Q: The target is a bacterial DUF86 domain-containing protein.

Target sequence: MTIDPELVTRKLLLIAADLAALGPIRARGADAYLQNWIDQAVVERYLERMVGRMIDVNYHVITGSGHPPPADYHASFVRLAEIGVLDPAFAKRIARSAGLRNRLVHDYEGLDHSKVFAALVEALEDVPQFLDRINSHIA

Starting minibinder: MAEEIRRLIERGSAELEQGNYPAAHALFKRAKRLASKNKLHQFNRAYDKAFYKLFRGLYGPDFNKEQDEYFEDDDFDFDDDDFQ

Backbone model:
Amino acid sequence: MTIDPELVTRKLLLIAADLAALGPIRARGADAYLQNWIDQAVVERYLERMVGRMIDVNYHVITGSGHPPPADYHASFVRLAEIGVLDPAFAKRIARSAGLRNRLVHDYEGLDHSKVFAALVEALEDVPQFLDRINSHIA
Amino acid sequence: MAEEIRRLIERGSAELEQGNYPAAHALFKRAKRLASKNKLHQFNRAYDKAFYKLFRGLYGPDFNKEQDEYFEDDDFDFDDDDFQ
Repeated sequence: MTIDPELVTRKLLLIAADLAALGPIRARGADAYLQNWIDQAVVERYLERMVGRMIDVNYHVITGSGHPPPADYHASFVRLAEIGVLDPAFAKRIARSAGLRNRLVHDYEGLDHSKVFAALVEALEDVPQFLDRINSHIA
Repeated sequence: MAEEIRRLIERGSAELEQGNYPAAHALFKRAKRLASKNKLHQFNRAYDKAFYKLFRGLYGPDFNKEQDEYFEDDDFDFDDDDFQ
């Protein structure tokens, strides 16, 4: 099994499109976000979807490089550092995205929207770097 | 359970057509949570399309317009499992 660059690139482009849609929401600021249920709904869905797509890319790159599947979603980011795709410090930072996905999927009592906005700000910093590193690796 | 997820998406779409956006959102969100909890990946495209229509209805036709090609052009199942 080998890495399929076209499939990876398609996933990266979909992640980038979601990032572009989230930019204006981030730019309006936390106070506007906290009063806008529509922005909250978009951010929650797109953060979850972007994280899921990153994890799919992680699994593909790991297994396409001849390694067993990682044990869980968080480990998928750490494994990319172990095989030299991501910088180790960056991999630890972005692995928090797996924890965010779990909160967004399994939070039955409502979300702390301030924490979700903080996660949005963090994602807009980190996810483009992830895209660049993956794209460089498959090039 | 597949029937319940399908019903939730259909009911949410009906609410969306009536302009009841919070109700549509709640139904799509519940469908997504049930599908994810039960690992029913065959619904991934359906609820993503439902959310896309909802958000376009709320923000206008130009919102995240790049996704049009994905949902129109894409009959693929590989979003979640095409990686070998």

A: All structures and outcomes here are computed predictions rather than measurements, so real binding may differ.

Q: For the first step, the claim is that H25F makes a better binder than the starting design. Agree or disagree?

A: Disagree; it is predicted to bind far worse. H25, in the binder's helix 2, rests against target W37 and A41. With phenylalanine there is no reliable bound structure, so it is only an inference that this spot needs a smaller, more polar ring. The starting design remains the current lead.

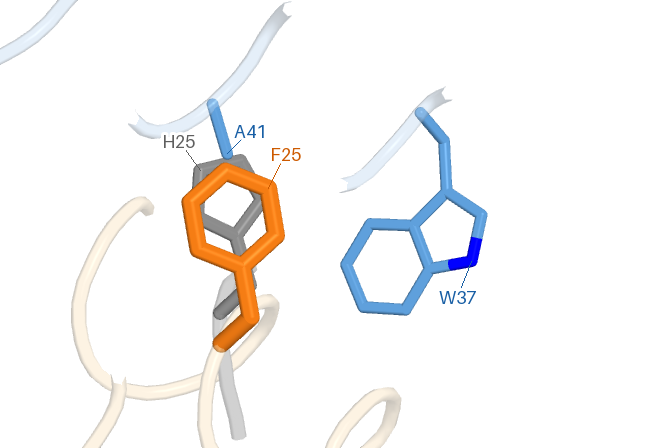
H25F is shown with target W37 and A41, with the old side chain gray, the new one orange and target residues blue. The close-ups each come from a single predicted structure, whose polar contacts are dashed; the discussion ignores those that don't recur across predictions.

Q: Good or bad for binding: Y59F?

A: Bad, by prediction, so Y59 stays. This helix 3 tyrosine lies against target I38 and V42 and hydrogen bonds to the side chain and backbone of target D39. The variant cannot be placed with confidence, but since phenylalanine lacks only the hydroxyl, those bonds probably matter.

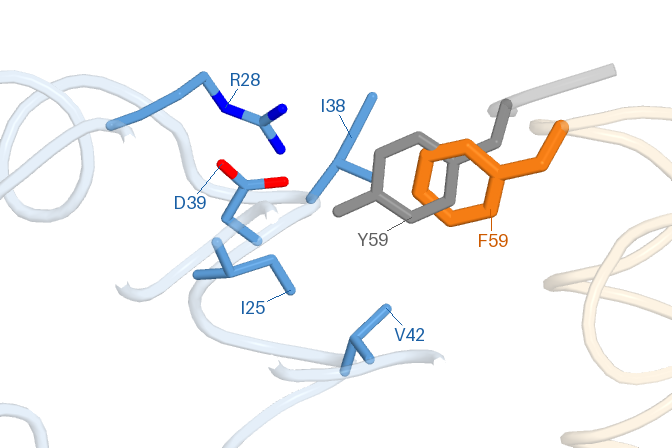
Y59F is shown with target I25, R28, I38, D39 and V42.

Q: Is the F83D variant predicted to be the better binder here?

A: No, predicted comparable, and it is not kept. F83, in the binder's tail, leans on target D56, whereas aspartate finds no lasting partner. That contact seems to contribute little.

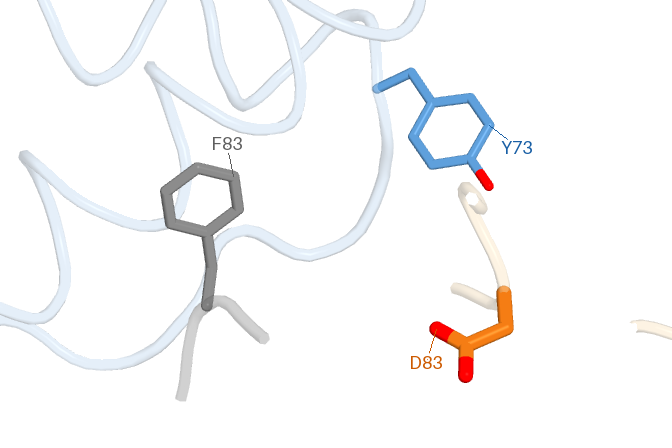
F83D is shown with target Y73, the old binder overlaid on the new pose.

Q: Predict the consequence of F63E for target engagement.

A: Probably far weaker engagement, so F63 stays. From the loop after the binder's helix 3, its ring nestles against target A21, V42 and Y46. The variant's placement is uncertain, but a likely cause is that charged glutamate suits this largely nonpolar patch poorly.

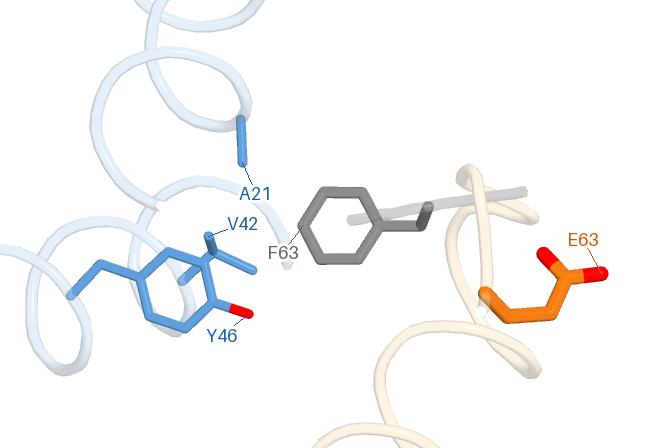
F63E is shown with target A21, V42 and Y46, the variant overlaid on the earlier pose.

Q: Claim: N64L improves on the current lead. Agree or disagree?

A: Disagree; it is expected to bind worse and is dropped. Binder loop residue N64 touches target A21 and hydrogen bonds to target Y46. Leucine is similar in size but cannot make that bond, which may explain the decline, though no dependable pose is available to show it.

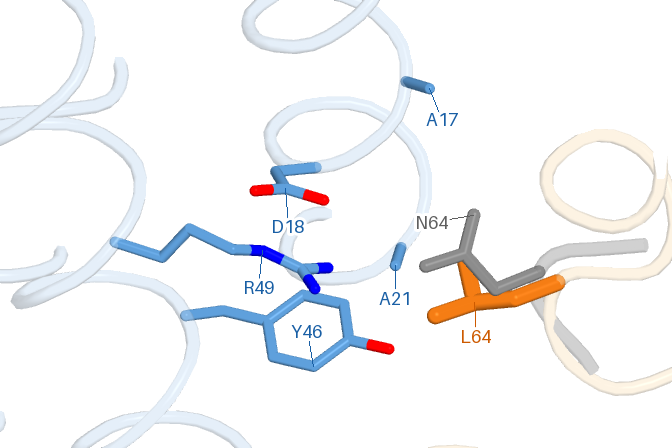
N64L is shown with target A17, D18, A21, Y46 and R49.

Q: Is Q84N good or bad for binding?

A: Neither, as modelled. Neither amide holds on to the target from this position at the binder's C-terminus. Binder R33 picks up a contact with target H106, without evident benefit, and the current lead is unchanged.

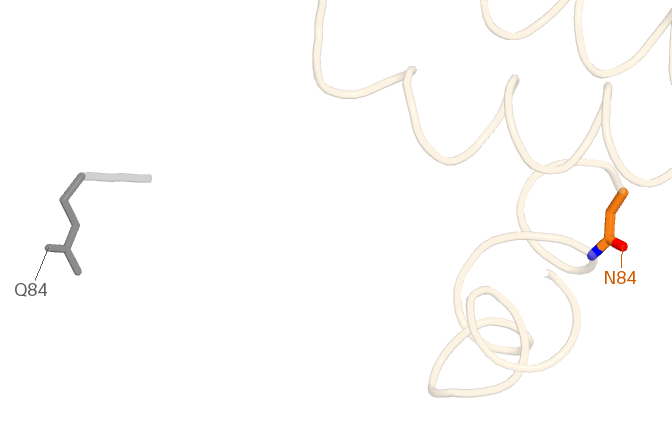
Q84N is shown with the old binder overlaid on the new pose and no target residue close enough to draw.

Q: Is the K32R variant predicted to bind better?

A: Yes, predicted better. In the binder's helix 2, K32 forms a salt bridge with target E48 while sitting near the like charge of target R45. Arginine keeps both relationships and also reaches target V105, while binder R33 meets target H106. The added packing appears to outweigh a new closeness to positive target R101. K32R joins the current lead.

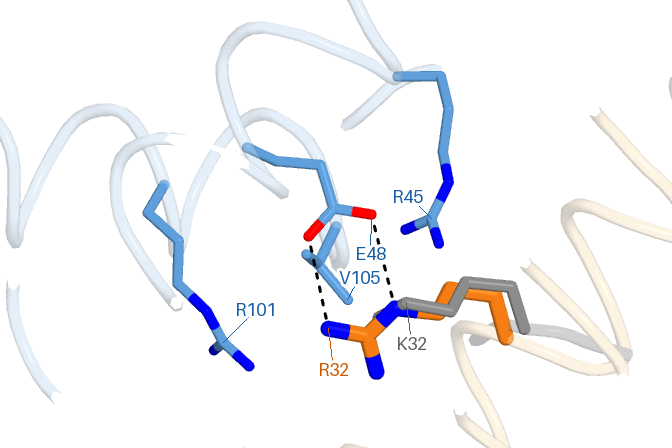
K32R is shown with target R45, E48, R101 and V105.

Q: What should F55Y do to target engagement?

A: Probably weaken it, so F55 stays. This helix 3 ring sits among target A41, V42, R45 and Y46. Tyrosine adds a hydrogen bond to the A41 backbone but gives up R45. Binder R32, R33 and L58 also lose their packing against target V105, H106 and W37, respectively. Accommodating the hydroxyl seems to cost more than its bond returns.

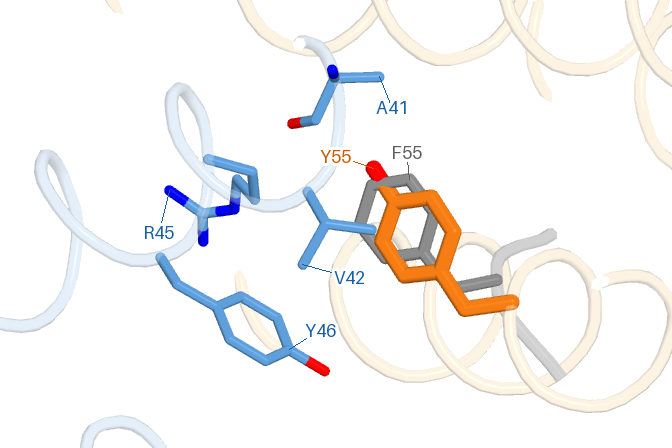
F55Y is shown with target A41, V42, R45 and Y46.

Q: Claim: D48S+E66N binds better than the current lead. Agree or disagree?

A: Disagree; the pair is predicted to bind worse, and neither is kept. D48, in the binder's helix 3, forms salt bridges with target R45, R49 and R53, whereas serine only hydrogen bonds to R45. In helix 4, E66 grazes target A17, and asparagine makes no stable contact.

The binder also shifts: among other changes, its R32 leaves target V105 and its N64 gains a hydrogen bond to target D18. Losing the charge beside the arginines is the likeliest cause, but this step does not separate the substitutions.

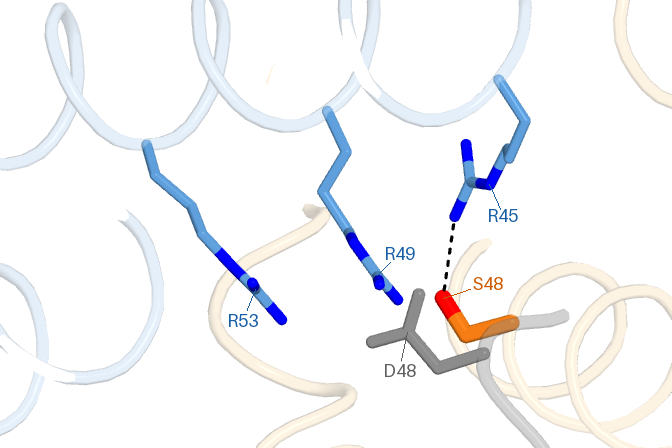
D48S is shown with target R45, R49 and R53.

Q: Good or bad for binding: L58Y?

A: Good, according to the prediction. Leucine and tyrosine at this helix 3 position both lie against target W37 and I38. Binder F55 now reaches I38 too, while binder D48 loses its packing against target R49. The contacts change little, but a broad aromatic ring may cover this hydrophobic surface better. L58Y is carried forward.

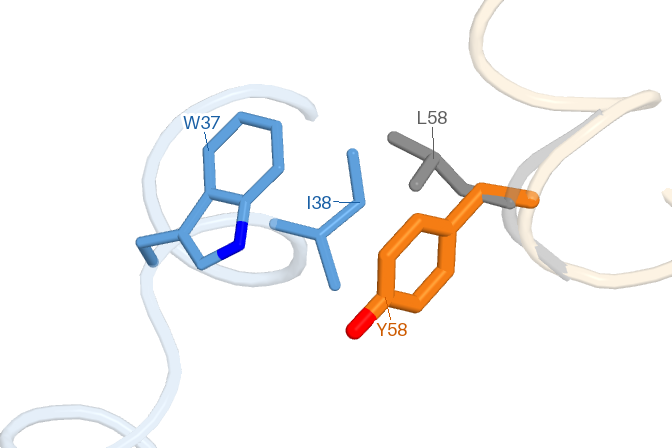
L58Y is shown with target W37 and I38.

Q: Is D79M+D82N predicted to be the better binder?

A: No, predicted comparable, so both are left out. In the binder's tail, D79 pairs with target K11 but also lies near the negative target D56; methionine engages neither. D82 has no persistent contact, and asparagine only brushes target D56 and Y73. Binder F76 and F83 gain packing against target L14 and I55, respectively. These changes may cancel, or may simply matter little.

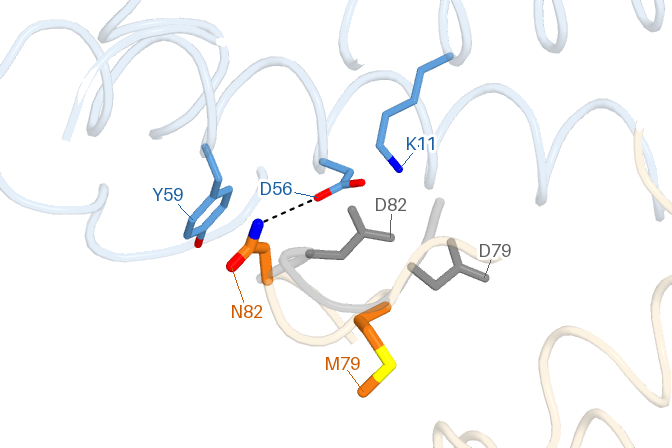
D79M+D82N is shown with target K11, D56 and Y59.

Q: Predict the consequence of S36D for target engagement.

A: Probably stronger engagement. S36, in the binder's helix 2, only skims target R101, V105 and H106. Aspartate forms a salt bridge with R101, hydrogen bonds to H106 and fits against V105 and H106. Farther off, binder Q67 gains a hydrogen bond to target D18. The carboxylate plausibly turns a loose approach into a complementary one, and S36D enters the current lead.

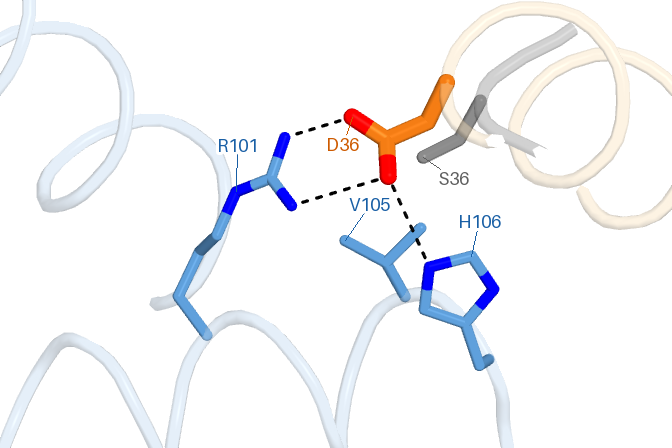
S36D is shown with target R101, V105 and H106.

Q: Claim: the R32A variant is a better binder than the current lead. Agree or disagree?

A: Disagree; its computed binding is worse, and R32 stays. Alanine loses the salt bridge to target E48 and the packing against target V105, and scarcely reaches target R45. Its helix 2 neighbours suffer too: R33 leaves target H106, and D36 loses its V105 contact and its hydrogen bond to H106. The long arginine seems to support this whole patch, despite the positive charges nearby.

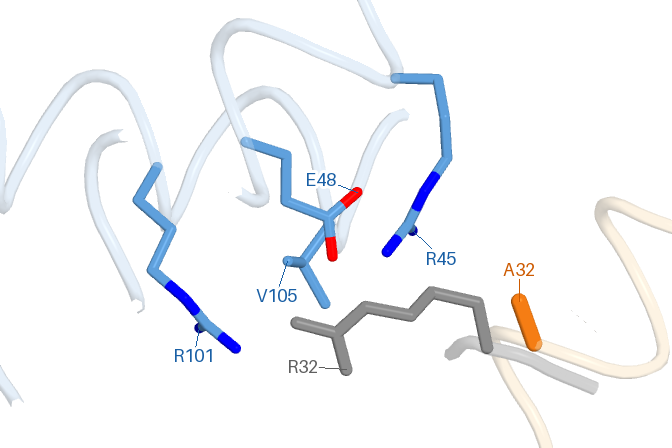
R32A is shown with target R45, E48, R101 and V105.

Q: Is F51I good or bad for binding?

A: Bad, as predicted here, so it is set aside. F51, in the binder's helix 3, lies against target R45, while isoleucine makes no lasting contact. The tail gains some packing, but binder R32 and R33 come away from target V105 and H106. A flat ring probably offers the arginine a surface that a shorter, branched side chain cannot.

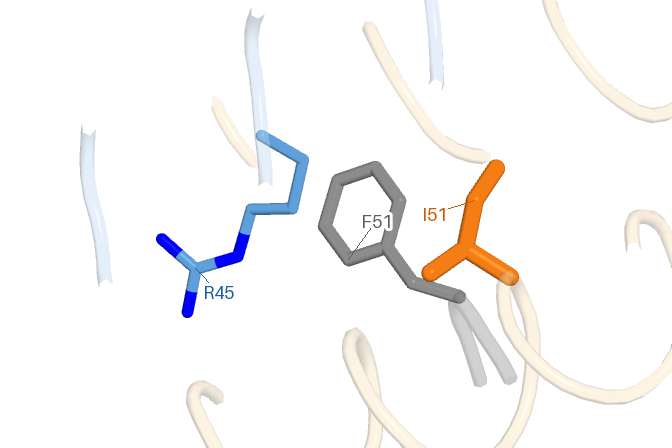
F51I is shown with target R45.

Q: Is the L54Y variant predicted to be the better binder here?

A: No, predicted far worse, and L54 stays. This helix 3 leucine only grazes target I38. Tyrosine presses against I38 more fully, and binder N64 and Q67 gain contacts, but binder F51 and F55 both lose target R45. The extra bulk may disturb how the helix seats, trading central packing for contacts of less value.

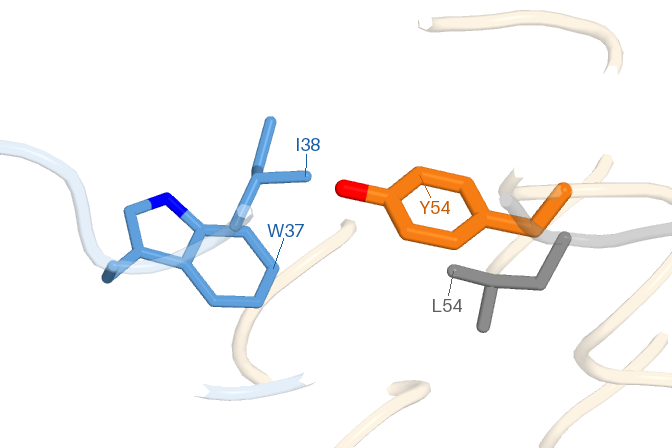
L54Y is shown with target W37 and I38.

Q: What is the likely effect of F55I on target engagement?

A: Probably far weaker engagement, so it is not kept. In the current lead, F55 spans target I38, A41, V42, R45 and Y46; isoleucine retains only V42 and Y46. Binder F51 picks up target A41 and V42, but binder R32 and R33 lose target V105 and H106. Taken with F55Y, this suggests that the site needs a ring's reach without an added hydroxyl.

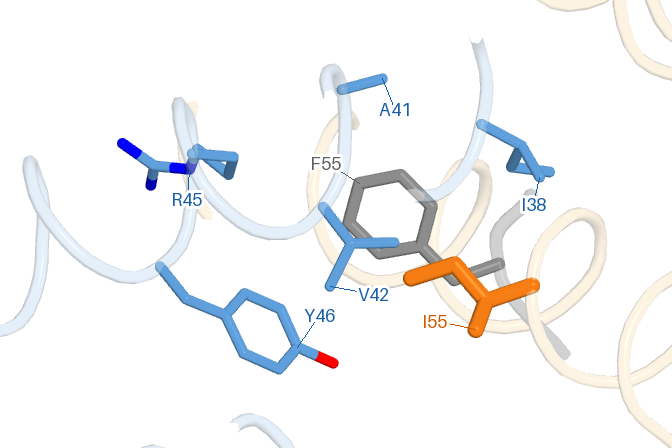
F55I is shown with target I38, A41, V42, R45 and Y46.

Q: Claim: P22R+Y47L improves on the current lead. Agree or disagree?

A: Agree, it is predicted to bind better, and both are carried forward. In the binder's helix 2, arginine rests on target W37 as proline does. In helix 3, Y47 packs against target R45, which leucine hardly reaches. Binder Y58 firms up its contact with W37, and binder N64 gains a hydrogen bond to the backbone of target A17. The local contacts do not readily explain the gain, and neither substitution can take the credit alone.

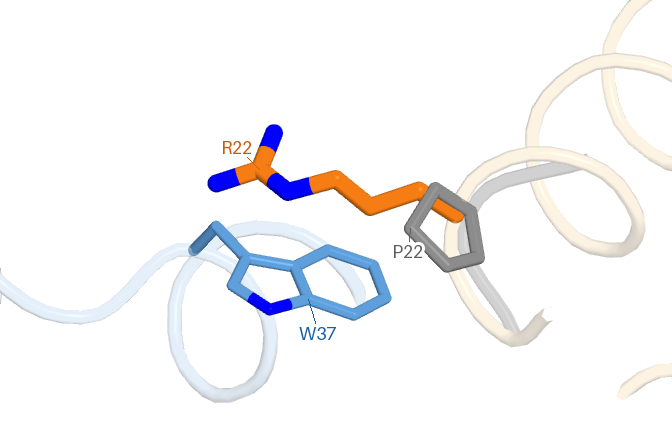
P22R is shown with target W37.

Q: Good or bad for binding: F51D?

A: Bad, by a large predicted margin, so F51 stays. Aspartate might seem a natural partner for target R45, but it makes only glancing contact where the ring packs. Binder R32 also loses its salt bridge with target E48, binder D36 comes near that same negative residue, and binder R33 leaves target H106. As with F51I, the missing ring looks like the problem, and an opposite charge does not compensate.

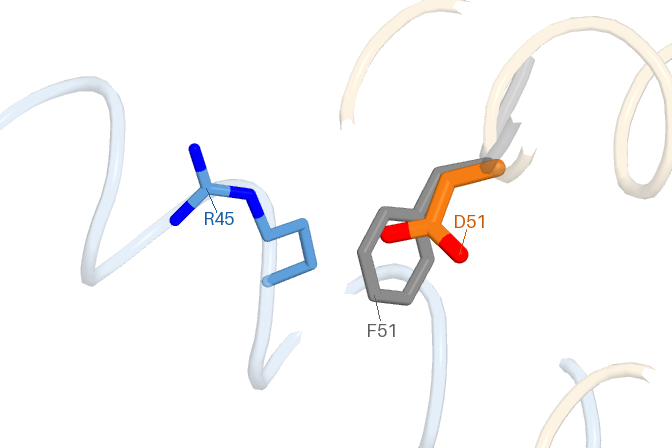
F51D is shown with target R45.

Q: Is the F78M variant predicted to bind better?

A: No, predicted comparable, and the current lead stands. F78, in the binder's tail, lies across target L7, R10 and K11, while methionine settles on nothing. As with F83D, a tail contact appears dispensable.

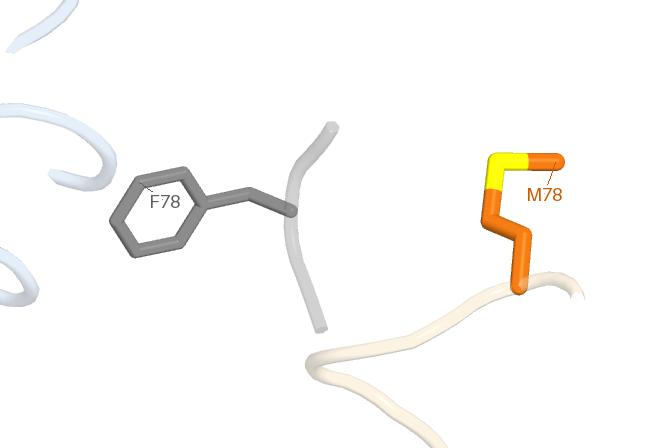
F78M is shown with the old binder overlaid on the new pose and no target residue close enough to draw.

Q: Which design is best overall?

A: The one carrying P22R+K32R+S36D+Y47L+L58Y. It is predicted to bind far better than the start, and its interface is modelled with confidence.

Final sequence: MAEEIRRLIERGSAELEQGNYRAAHALFKRARRLADKNKLHQFNRALDKAFYKLFRGYYGPDFNKEQDEYFEDDDFDFDDDDFQ

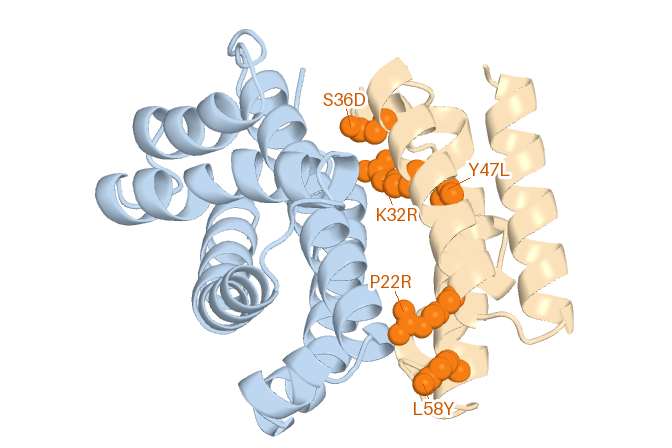
The whole final complex is shown with the target pale blue, the binder pale orange and side chains that differ from the start as orange spheres.

Q: What does this target want from a binder?

A: The predictions favor an aromatic core against the target's helical surface from W37 to Y46. On the binder, that means phenylalanine at 51, 55 and 63, tyrosine at 58 and histidine at 25. Binder Y59 and N64 add hydrogen bonds to target D39 and Y46, respectively.

Around that core, they favor well-placed charges: binder R32 for target E48 and V105, binder D36 for target R101 and H106, and probably binder D48 for target R45, R49 and R53. Binder R22 and L47 are supported only as a pair, and the substitutions tried in the tail make little difference.

They argue against replacing the core phenylalanines with branched or acidic side chains, removing the polar groups at binder positions 25, 59 and 64, or cutting 32 back to alanine. Tyrosine suits binder position 58 but is disfavored at 54 and 55, where its new contacts come with lost packing against target R45.